A nanobody against an HxlR family transcriptional regulator

Sequence of the target, an HxlR family transcriptional regulator: MEFVADCRLRMATDLFTHVWDPVVLAALTAGPQRRRALRVNIGGISDKSLTEALERLVGSGLVHRRSYAEAPPRVDYALTALGRTFADGPMRALADWVVQHGDDLIEAEEAP

Starting nanobody, numbered sequentially along the chain: EVQLVESGGGLVQAGGSLRLSCVASGIKIGNNIMAWYRQPPGNERDWVATISSVEIDYADSVKGRFTVSRDNAKNTLYLQMNSLEPEDTATYYCWDSLVLIWGQGTLVTVSS

Modelled complex:
């Protein structure tokens, strides 16, 4: 039996294919933010990369783009309920693992 | 070990004030994107406020009554809560979006 490109595991890991997507998700775990705030808060992200990450995350249903009828109109981004489950589950589990074992990985790499 | 520890909760009469603290250890909070959330009894966690290097944002329900600040020398995030109402009754949590961790929470009870 062989793994196929469309297996459930591959679906789950596709969300990590783009390096900025989990970073944008992580930033939004602290609440809704406007695009300009995300750009500054994340640091090192280009406008193009942020646009692409937000489009992917909105398209996958993890992030919701919200518009407010104001003058001038205001837009922010927030986690959806699904996005919060991904952040609180898989993302937090990875972060917890790195906290517990990250030094072991660093030590193995530095061994002569 | 990375920890966030909230304190300062208690019982307060409507119209009163409380100041919550979130002390971090194992990390420096610096300019991390951090948040306060609250969980009313039997309900989901609700976003209260976000602090970042760019700005501080508040949920509409707390604007004008709550103020977030941080003291990097004490590695502490604060939530000043004024004009408290019974609907502010909840367990209050701080969150750090860089390391994706919650504090243990501090209970605030506002009596009418």
């Amino acid at each position: 039996m062989e793994f196929v490109a469309d297996c459930r595991l591959r679906m789950a890991t596709d969300l990590f294919t783009h390096v900025w997507d989990p970073v944008v998700l992580a930033a939004l775990t602290a609440g809704p933010q406007r695009r300009r705030a995300l750009r500054v808060n994340i640091g090192g992200i280009s406008d193009k990369s942020l646009t692409e990450a937000l489009e992917r995350l909105v398209g996958s249903g993890l992030v919701h783009r919200r518009s407010y009828a104001e003058a001038p109109p205001r837009v922010d981004y927030a986690l959806t309920a699904l996005g919060r489950t991904f952040a609180d589950g898989p993302m937090r589990a990875l972060a917890d693992w790195v906290v517990q074992h990250g030094d072991d990985l660093i030590e193995a790499e530095e061994a002569p | 070990e990375v920890q966030l520890v909230e304190s300062g909760g208690g019982l307060v009469q409507a119209g009163g004030s409380l100041r919550l603290s979130c002390v971090a250890s194992g990390i420096k909070i610096g300019n991390n994107i951090m948040a306060w959330y609250r969980q009313p009894p039997g309900n989901e966690r609700d976003w209260v406020a976000t602090i970042s290097s760019v700005e501080i944002d508040y949920a509409d329900s707390v604007k004008g009554r709550f103020t977030v600040s941080r003291d990097n020398a004490k590695n502490t995030l604060y939530l000043q809560m004024n004009s408290l109402e019974p609907e502010d009754t909840a367990t209050y949590y701080c969150w750090d979006s860089l390391v994706l961790i919650w504090g243990q929470g501090t209970l605030v009870t506002v009596s009418s």

All structures and binding effects described here are computed predictions rather than measurements.

In the first step, T50V lowered predicted binding. The binder's Thr50, in CDR2, had packed against the target's Ala30 and hydrogen-bonded to its backbone. Valine, similar in shape but lacking a hydroxyl, kept only the packing. The binder's Glu55 also exchanged its salt bridge with target Arg34 for contact with Ala37. The missing polar interactions probably explained the decline, and the starting design remained the running best.

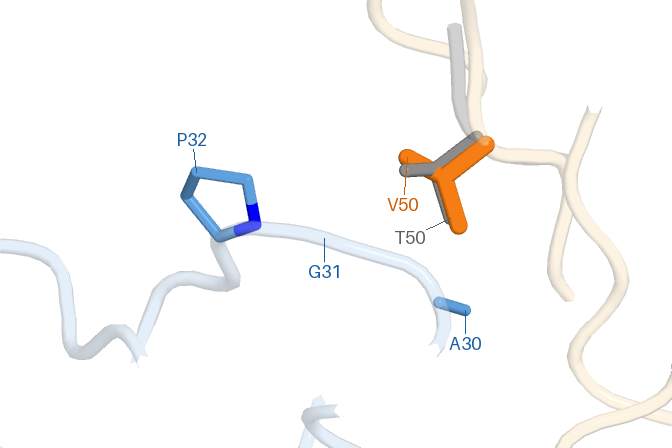
T50V beside target Ala30, Gly31 and Pro32, with the old side chain gray, the new one orange and the target's residues blue. These views use one predicted model apiece and draw its polar contacts as dashes; the discussion ignores those that don't recur across predictions.

For variant S52P, predicted affinity was much lower than for the running best. Ser52 in CDR2 had hydrogen-bonded to the target's Asn41, whereas the variant could not be reliably placed on the target. Proline restricts the backbone, and its ring may not have fitted here.

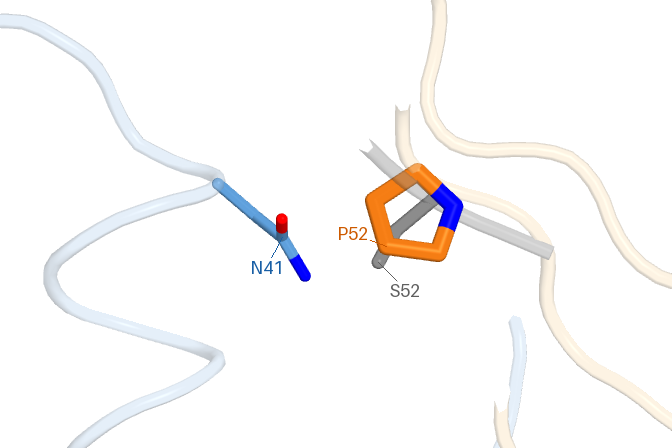
S52P beside target Asn41.

What A35V did to modelled binding was weaken it sharply. The binder's Ala35, in CDR1, had rested against the target's Ala30, and with valine no convincing complex emerged. Two alanines can approach very closely, so the added methyl groups probably had no room.

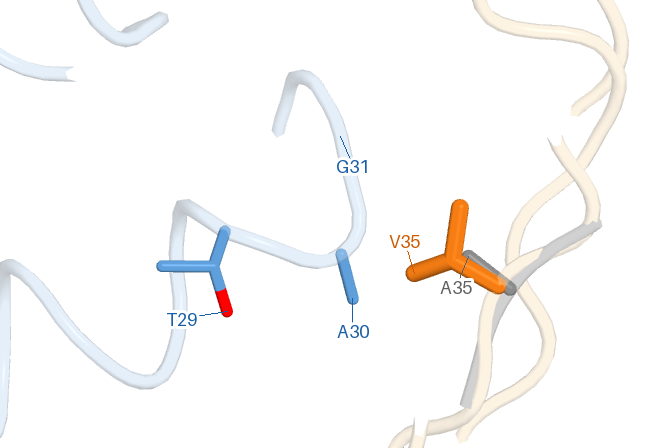
A35V laid onto the earlier pose, near target Thr29, Ala30 and Gly31.

Consider next T50S with S53F. The pair badly hurt predicted binding and left the binding mode uncertain. Both CDR2 residues had made hydrogen bonds, Thr50 to the backbone of target Ala30 and Ser53 to target Asn41. Serine gave up a methyl group, while phenylalanine replaced a hydroxyl with a bulky ring. Either could have been responsible.

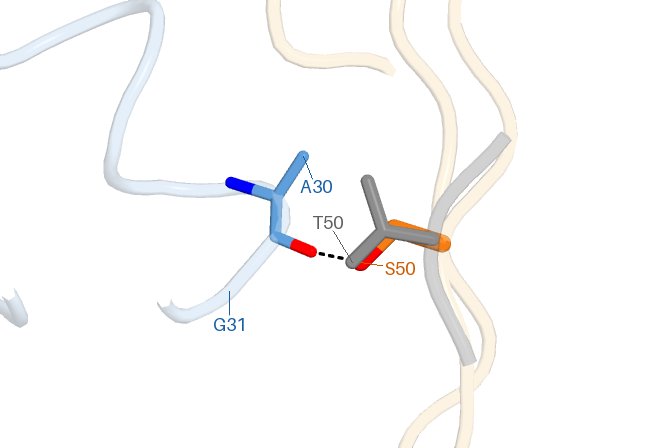
T50S beside target Ala30 and Gly31.

Carrying S53P, the binder improved in predicted binding and became the running best. Proline lost the serine's hydrogen bond and only grazed the target's Asn41, but the backbone of the binder's Val54 now bonded to that residue. Proline may have held CDR2 in a favorable shape, one position away from where it had been so damaging.

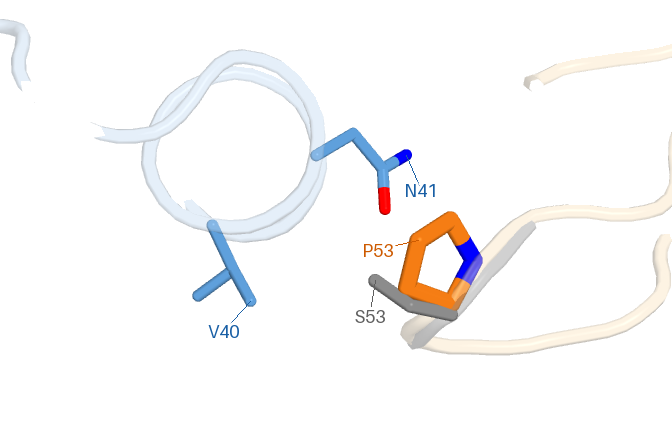
S53P beside target Val40 and Asn41.

Here S97A with L100A, both in CDR3, greatly lowered predicted binding, and no dependable complex was found. Ser97 had lain lightly against the target's Ala26, Ala27, Thr29 and Ala30, while Leu100 had packed against Ala26, Met91 and Arg92. Losing the leucine's hydrophobic surface was a plausible cause, though the serine's hydroxyl disappeared at the same time.

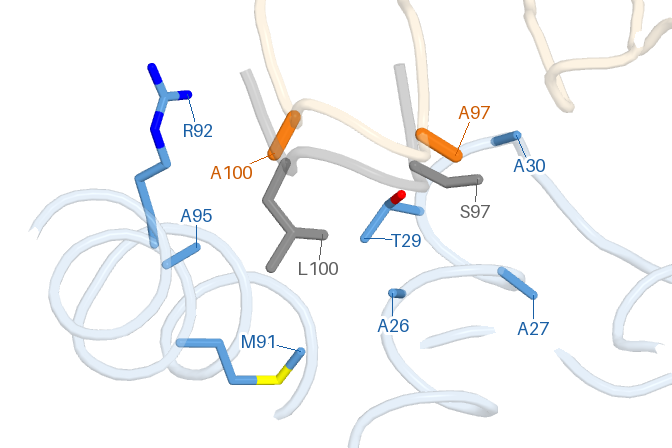
L100A and S97A near target Ala26, Thr29, Ala30, Met91 and Arg92.

The variant with S52G and V99F had higher predicted affinity and became the running best. Glycine gave up the hydrogen bond from Ser52 to the target's Asn41, but the binder's Glu55 gained a backbone bond to Asn41 and packing against Ala37 and Val40. The binder's Ile33 lost contact with target Ala30. In CDR3, where valine had scarcely reached target Ala95, the longer Phe99 packed against the target's own Val99. Closer seating of CDR2, the new hydrophobic contact, or both may have helped.

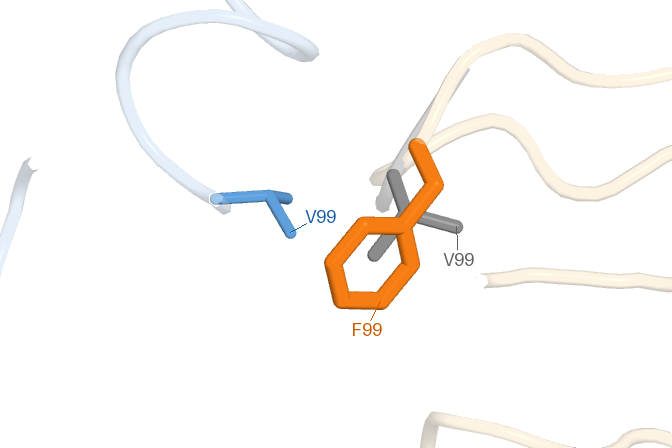
The binder's V99F beside the target's Val99.

The effect of I33W was to weaken predicted binding. Ile33 in CDR1 had packed against the target's Ala27 and Asn41, and tryptophan added Ala30 and Gln33. The binder's Ser97 also gained hydrogen bonds to target Ala26, Thr29 and Ala30, while its Glu55 lost contact with Ala37. These mostly richer contacts did not explain the decline, and isoleucine stayed.

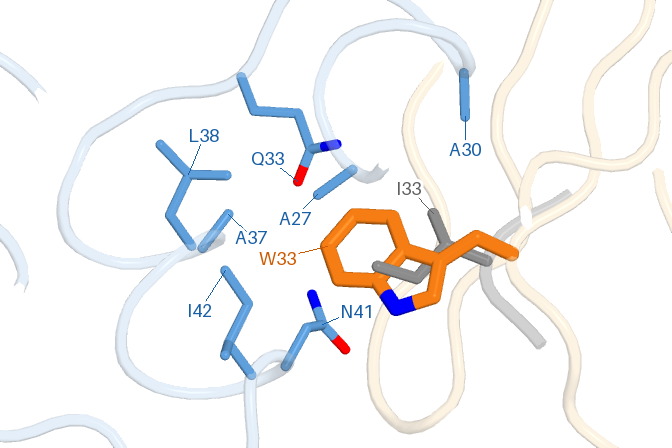
I33W among target Ala27, Ala30, Gln33 and Asn41.

Now take S97R with F99L in CDR3. Together they severely hurt predicted binding, leaving no trustworthy model of the complex. Ser97 had sat close to the target's Ala26, Ala27, Thr29 and Ala30, a largely nonpolar stretch that probably could not accommodate a long, charged arginine. Leucine might also have lost the phenylalanine's contact with target Val99, so the cause remained open.

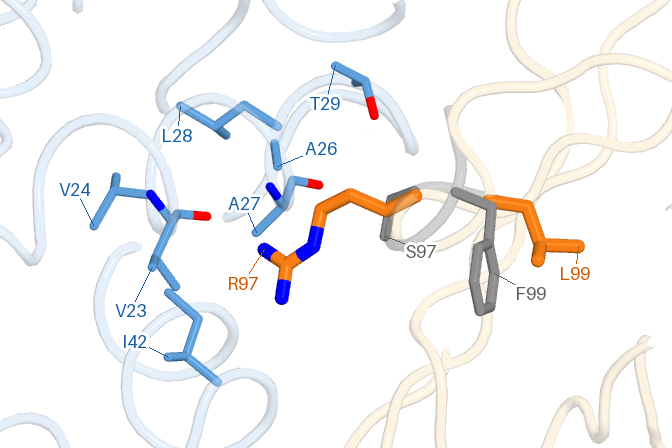
S97R and F99L laid onto the earlier pose, with target Ala26, Ala27 and Thr29.

Carrying W95E and L100I in CDR3, the binder was about unchanged in predicted binding. Glutamate kept packing and a hydrogen bond at the target's Thr29, but lost the tryptophan's bond to the Thr29 backbone and its contact with Ala30. Isoleucine retained the leucine's packing on target Met91 and Arg92 and added Ala26, while losing a backbone bond to Arg92. Gains and losses, including some elsewhere, may have cancelled. Neither substitution was kept.

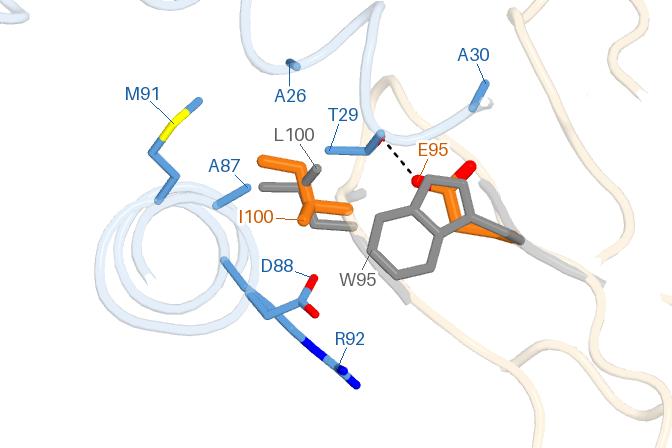
L100I and W95E near target Ala26, Thr29, Met91 and Arg92.

Here I33T with G52L reduced predicted binding steeply, and the binder had no clear placement. Threonine offered less hydrophobic surface than Ile33 had presented to the target's Ala27 and Asn41. Leucine added bulk where Gly52 had just brushed Asn41. Lost packing in CDR1 or crowding in CDR2 could each have accounted for the result.

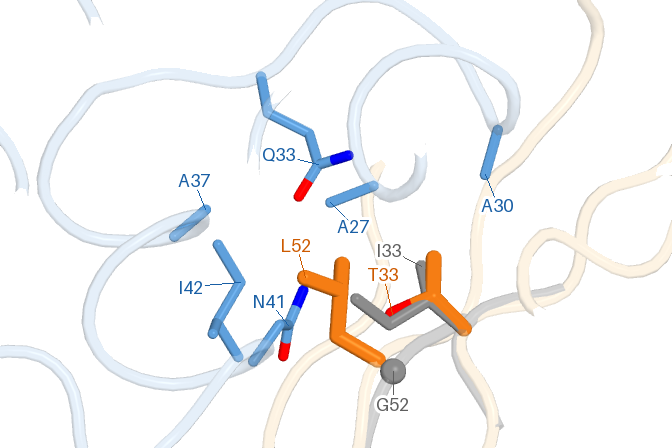
I33T and G52L laid onto the earlier pose, near target Ala27, Ala30 and Asn41.

For the variant with M34V and P53W, predicted affinity was far below the running best, again without a settled complex. Met34 in CDR1 had made only slight contact with the target's Ala30, but this position usually faces the nanobody's core, which valine might have disturbed. Tryptophan replaced the compact Pro53, by now packed against target Asn41. Both aromatic residues tried at 53 had thus accompanied large losses, though neither was tested alone.

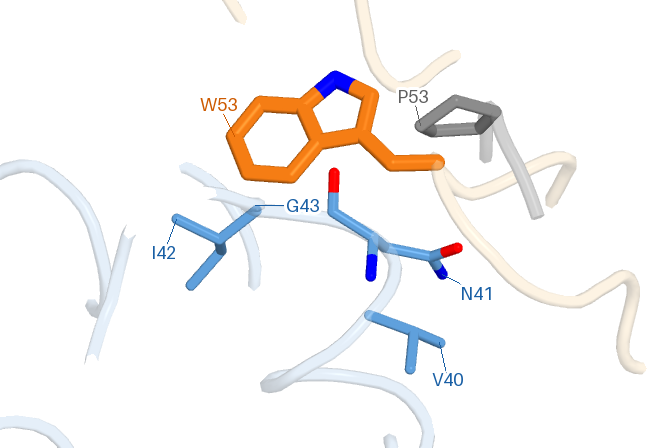
P53W laid onto the earlier pose, near target Val40, Asn41 and Ile42.

What I33L and T50W did to predicted binding was strengthen it, giving a new running best. Leu33 kept the isoleucine's contacts with the target's Ala27 and Asn41 and added Ala30. Trp50 lost the threonine's hydrogen bond to Ala30 but made one to the backbone of target Pro32, and spread across Ala30, Gly31, Gln33, Ala37 and Asn41. Unlike valine earlier, it offered both a hydrogen-bond donor and a broad surface, which may have suited this junction of helix and loop. The binder's Ser97 gained bonds to Thr29 and Ala30 and its Leu100 reached Ala95, while its Val54 and Glu55 lost some contacts. The two substitutions' contributions could not be separated.

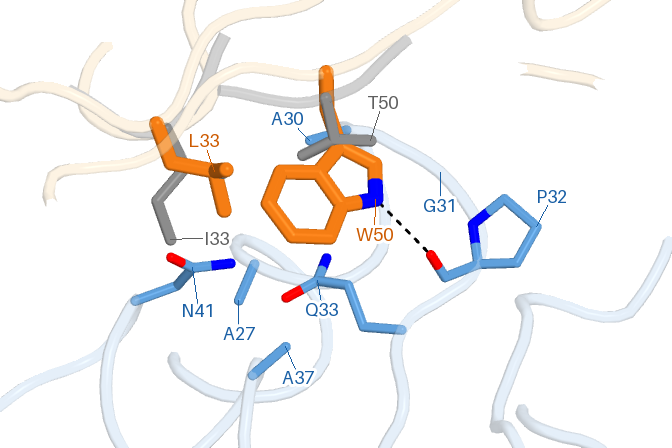
T50W and I33L among target Ala27, Ala30, Pro32, Gln33, Ala37 and Asn41.

Consider S97T in CDR3. It made little difference to predicted binding. The serine had hydrogen-bonded to the target's Thr29 and the backbone of Ala30, whereas threonine simply packed against Ala30. Those bonds apparently mattered little or were offset by the packing, and serine was retained.

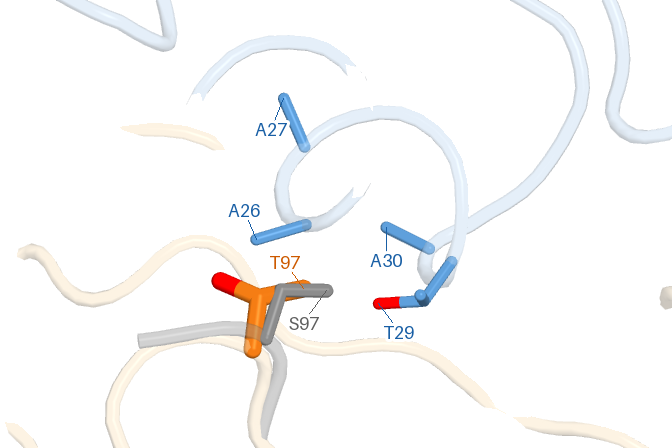
S97T beside target Ala26, Ala27, Thr29 and Ala30.

Carrying A35N and G52Q, the binder was heavily impaired in predicted binding and could not be positioned reliably. Larger, polar side chains replaced Ala35, against the target's Ala30, and Gly52, beside its Asn41. Both positions had seemed cramped in earlier steps, so either might have prevented a close approach.

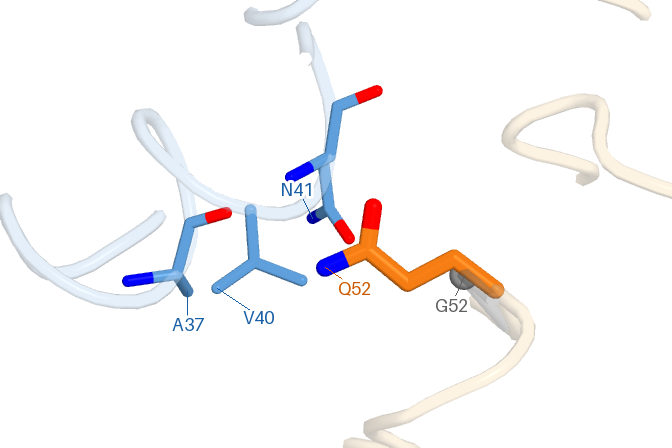
G52Q laid onto the earlier pose, near target Ala37, Val40 and Asn41.

Here G52D with L100M lowered predicted binding drastically, with no credible complex. Aspartate put bulk and charge where glycine had skimmed the target's Asn41. Methionine, though hydrophobic, was more flexible than the leucine that had fitted against target Ala26, Met91, Arg92 and Ala95. Earlier results cast suspicion on position 52, but methionine could not be cleared.

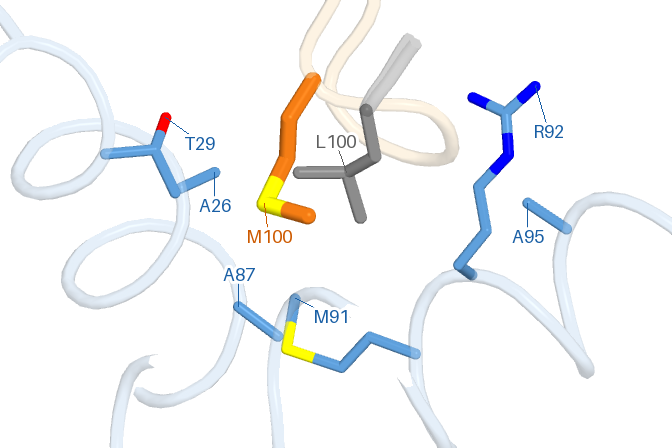
L100M near target Ala26, Met91, Arg92 and Ala95.

For variant I101V, predicted affinity was similar to that of the running best. Neither residue at this CDR3 position made steady contact with the target, which probably explained why the shortening mattered so little. Isoleucine was kept.

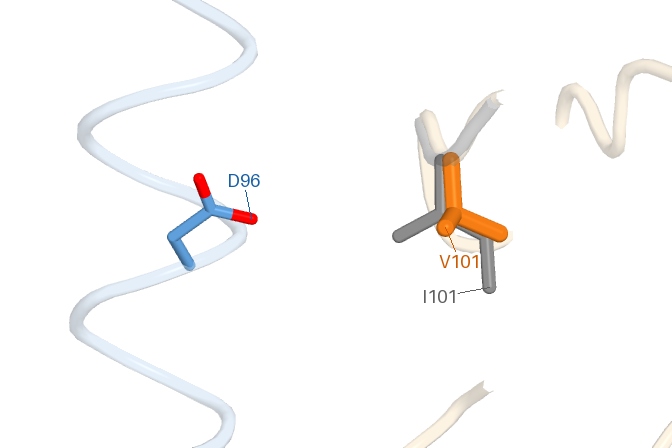
I101V with target Asp96.

The best design overall carried I33L, T50W, S52G, S53P and V99F. Its predicted binding was far better than that of the starting nanobody, and its interface was modelled with confidence.

Final sequence: EVQLVESGGGLVQAGGSLRLSCVASGIKIGNNLMAWYRQPPGNERDWVAWIGPVEIDYADSVKGRFTVSRDNAKNTLYLQMNSLEPEDTATYYCWDSLFLIWGQGTLVTVSS

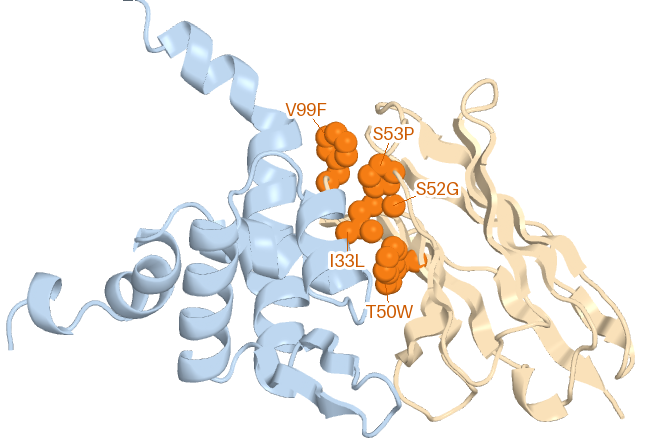
The final complex, with the target pale blue, the binder pale orange and the side chains that differ from the start as orange spheres.

The predictions favored close coverage of the target's Thr29, Ala30 and the following loop. Binder Ala35 supplied a small side chain there, while framework residues Tyr37 and Trp47 packed and hydrogen-bonded to the target's backbone. Trp50 added a broad ring with a donor, alongside a medium-sized aliphatic residue at 33. Positions 95 and 97 suited side chains able to hydrogen-bond to Thr29, though both showed some tolerance.

Near the target's Asn41, the predictions favored a compact CDR2, with glycine at 52 and proline at 53, followed by Val54 against target Val40 and an acidic Glu55 paired with Arg34. The patch around target Ala26, Met91 and Arg92 suited a branched hydrophobic residue at binder position 100. Phe99 arrived in a favorable pair but was not among the final model's main contacts, so its role stayed uncertain.

Taken singly, valine at 35 or 50, proline at 52 and tryptophan at 33 were predicted to weaken binding. Evidence from paired substitutions, which was less certain, also argued against anything larger than serine at 52, aromatic rings at 53, arginine at 97 and alanine at 100.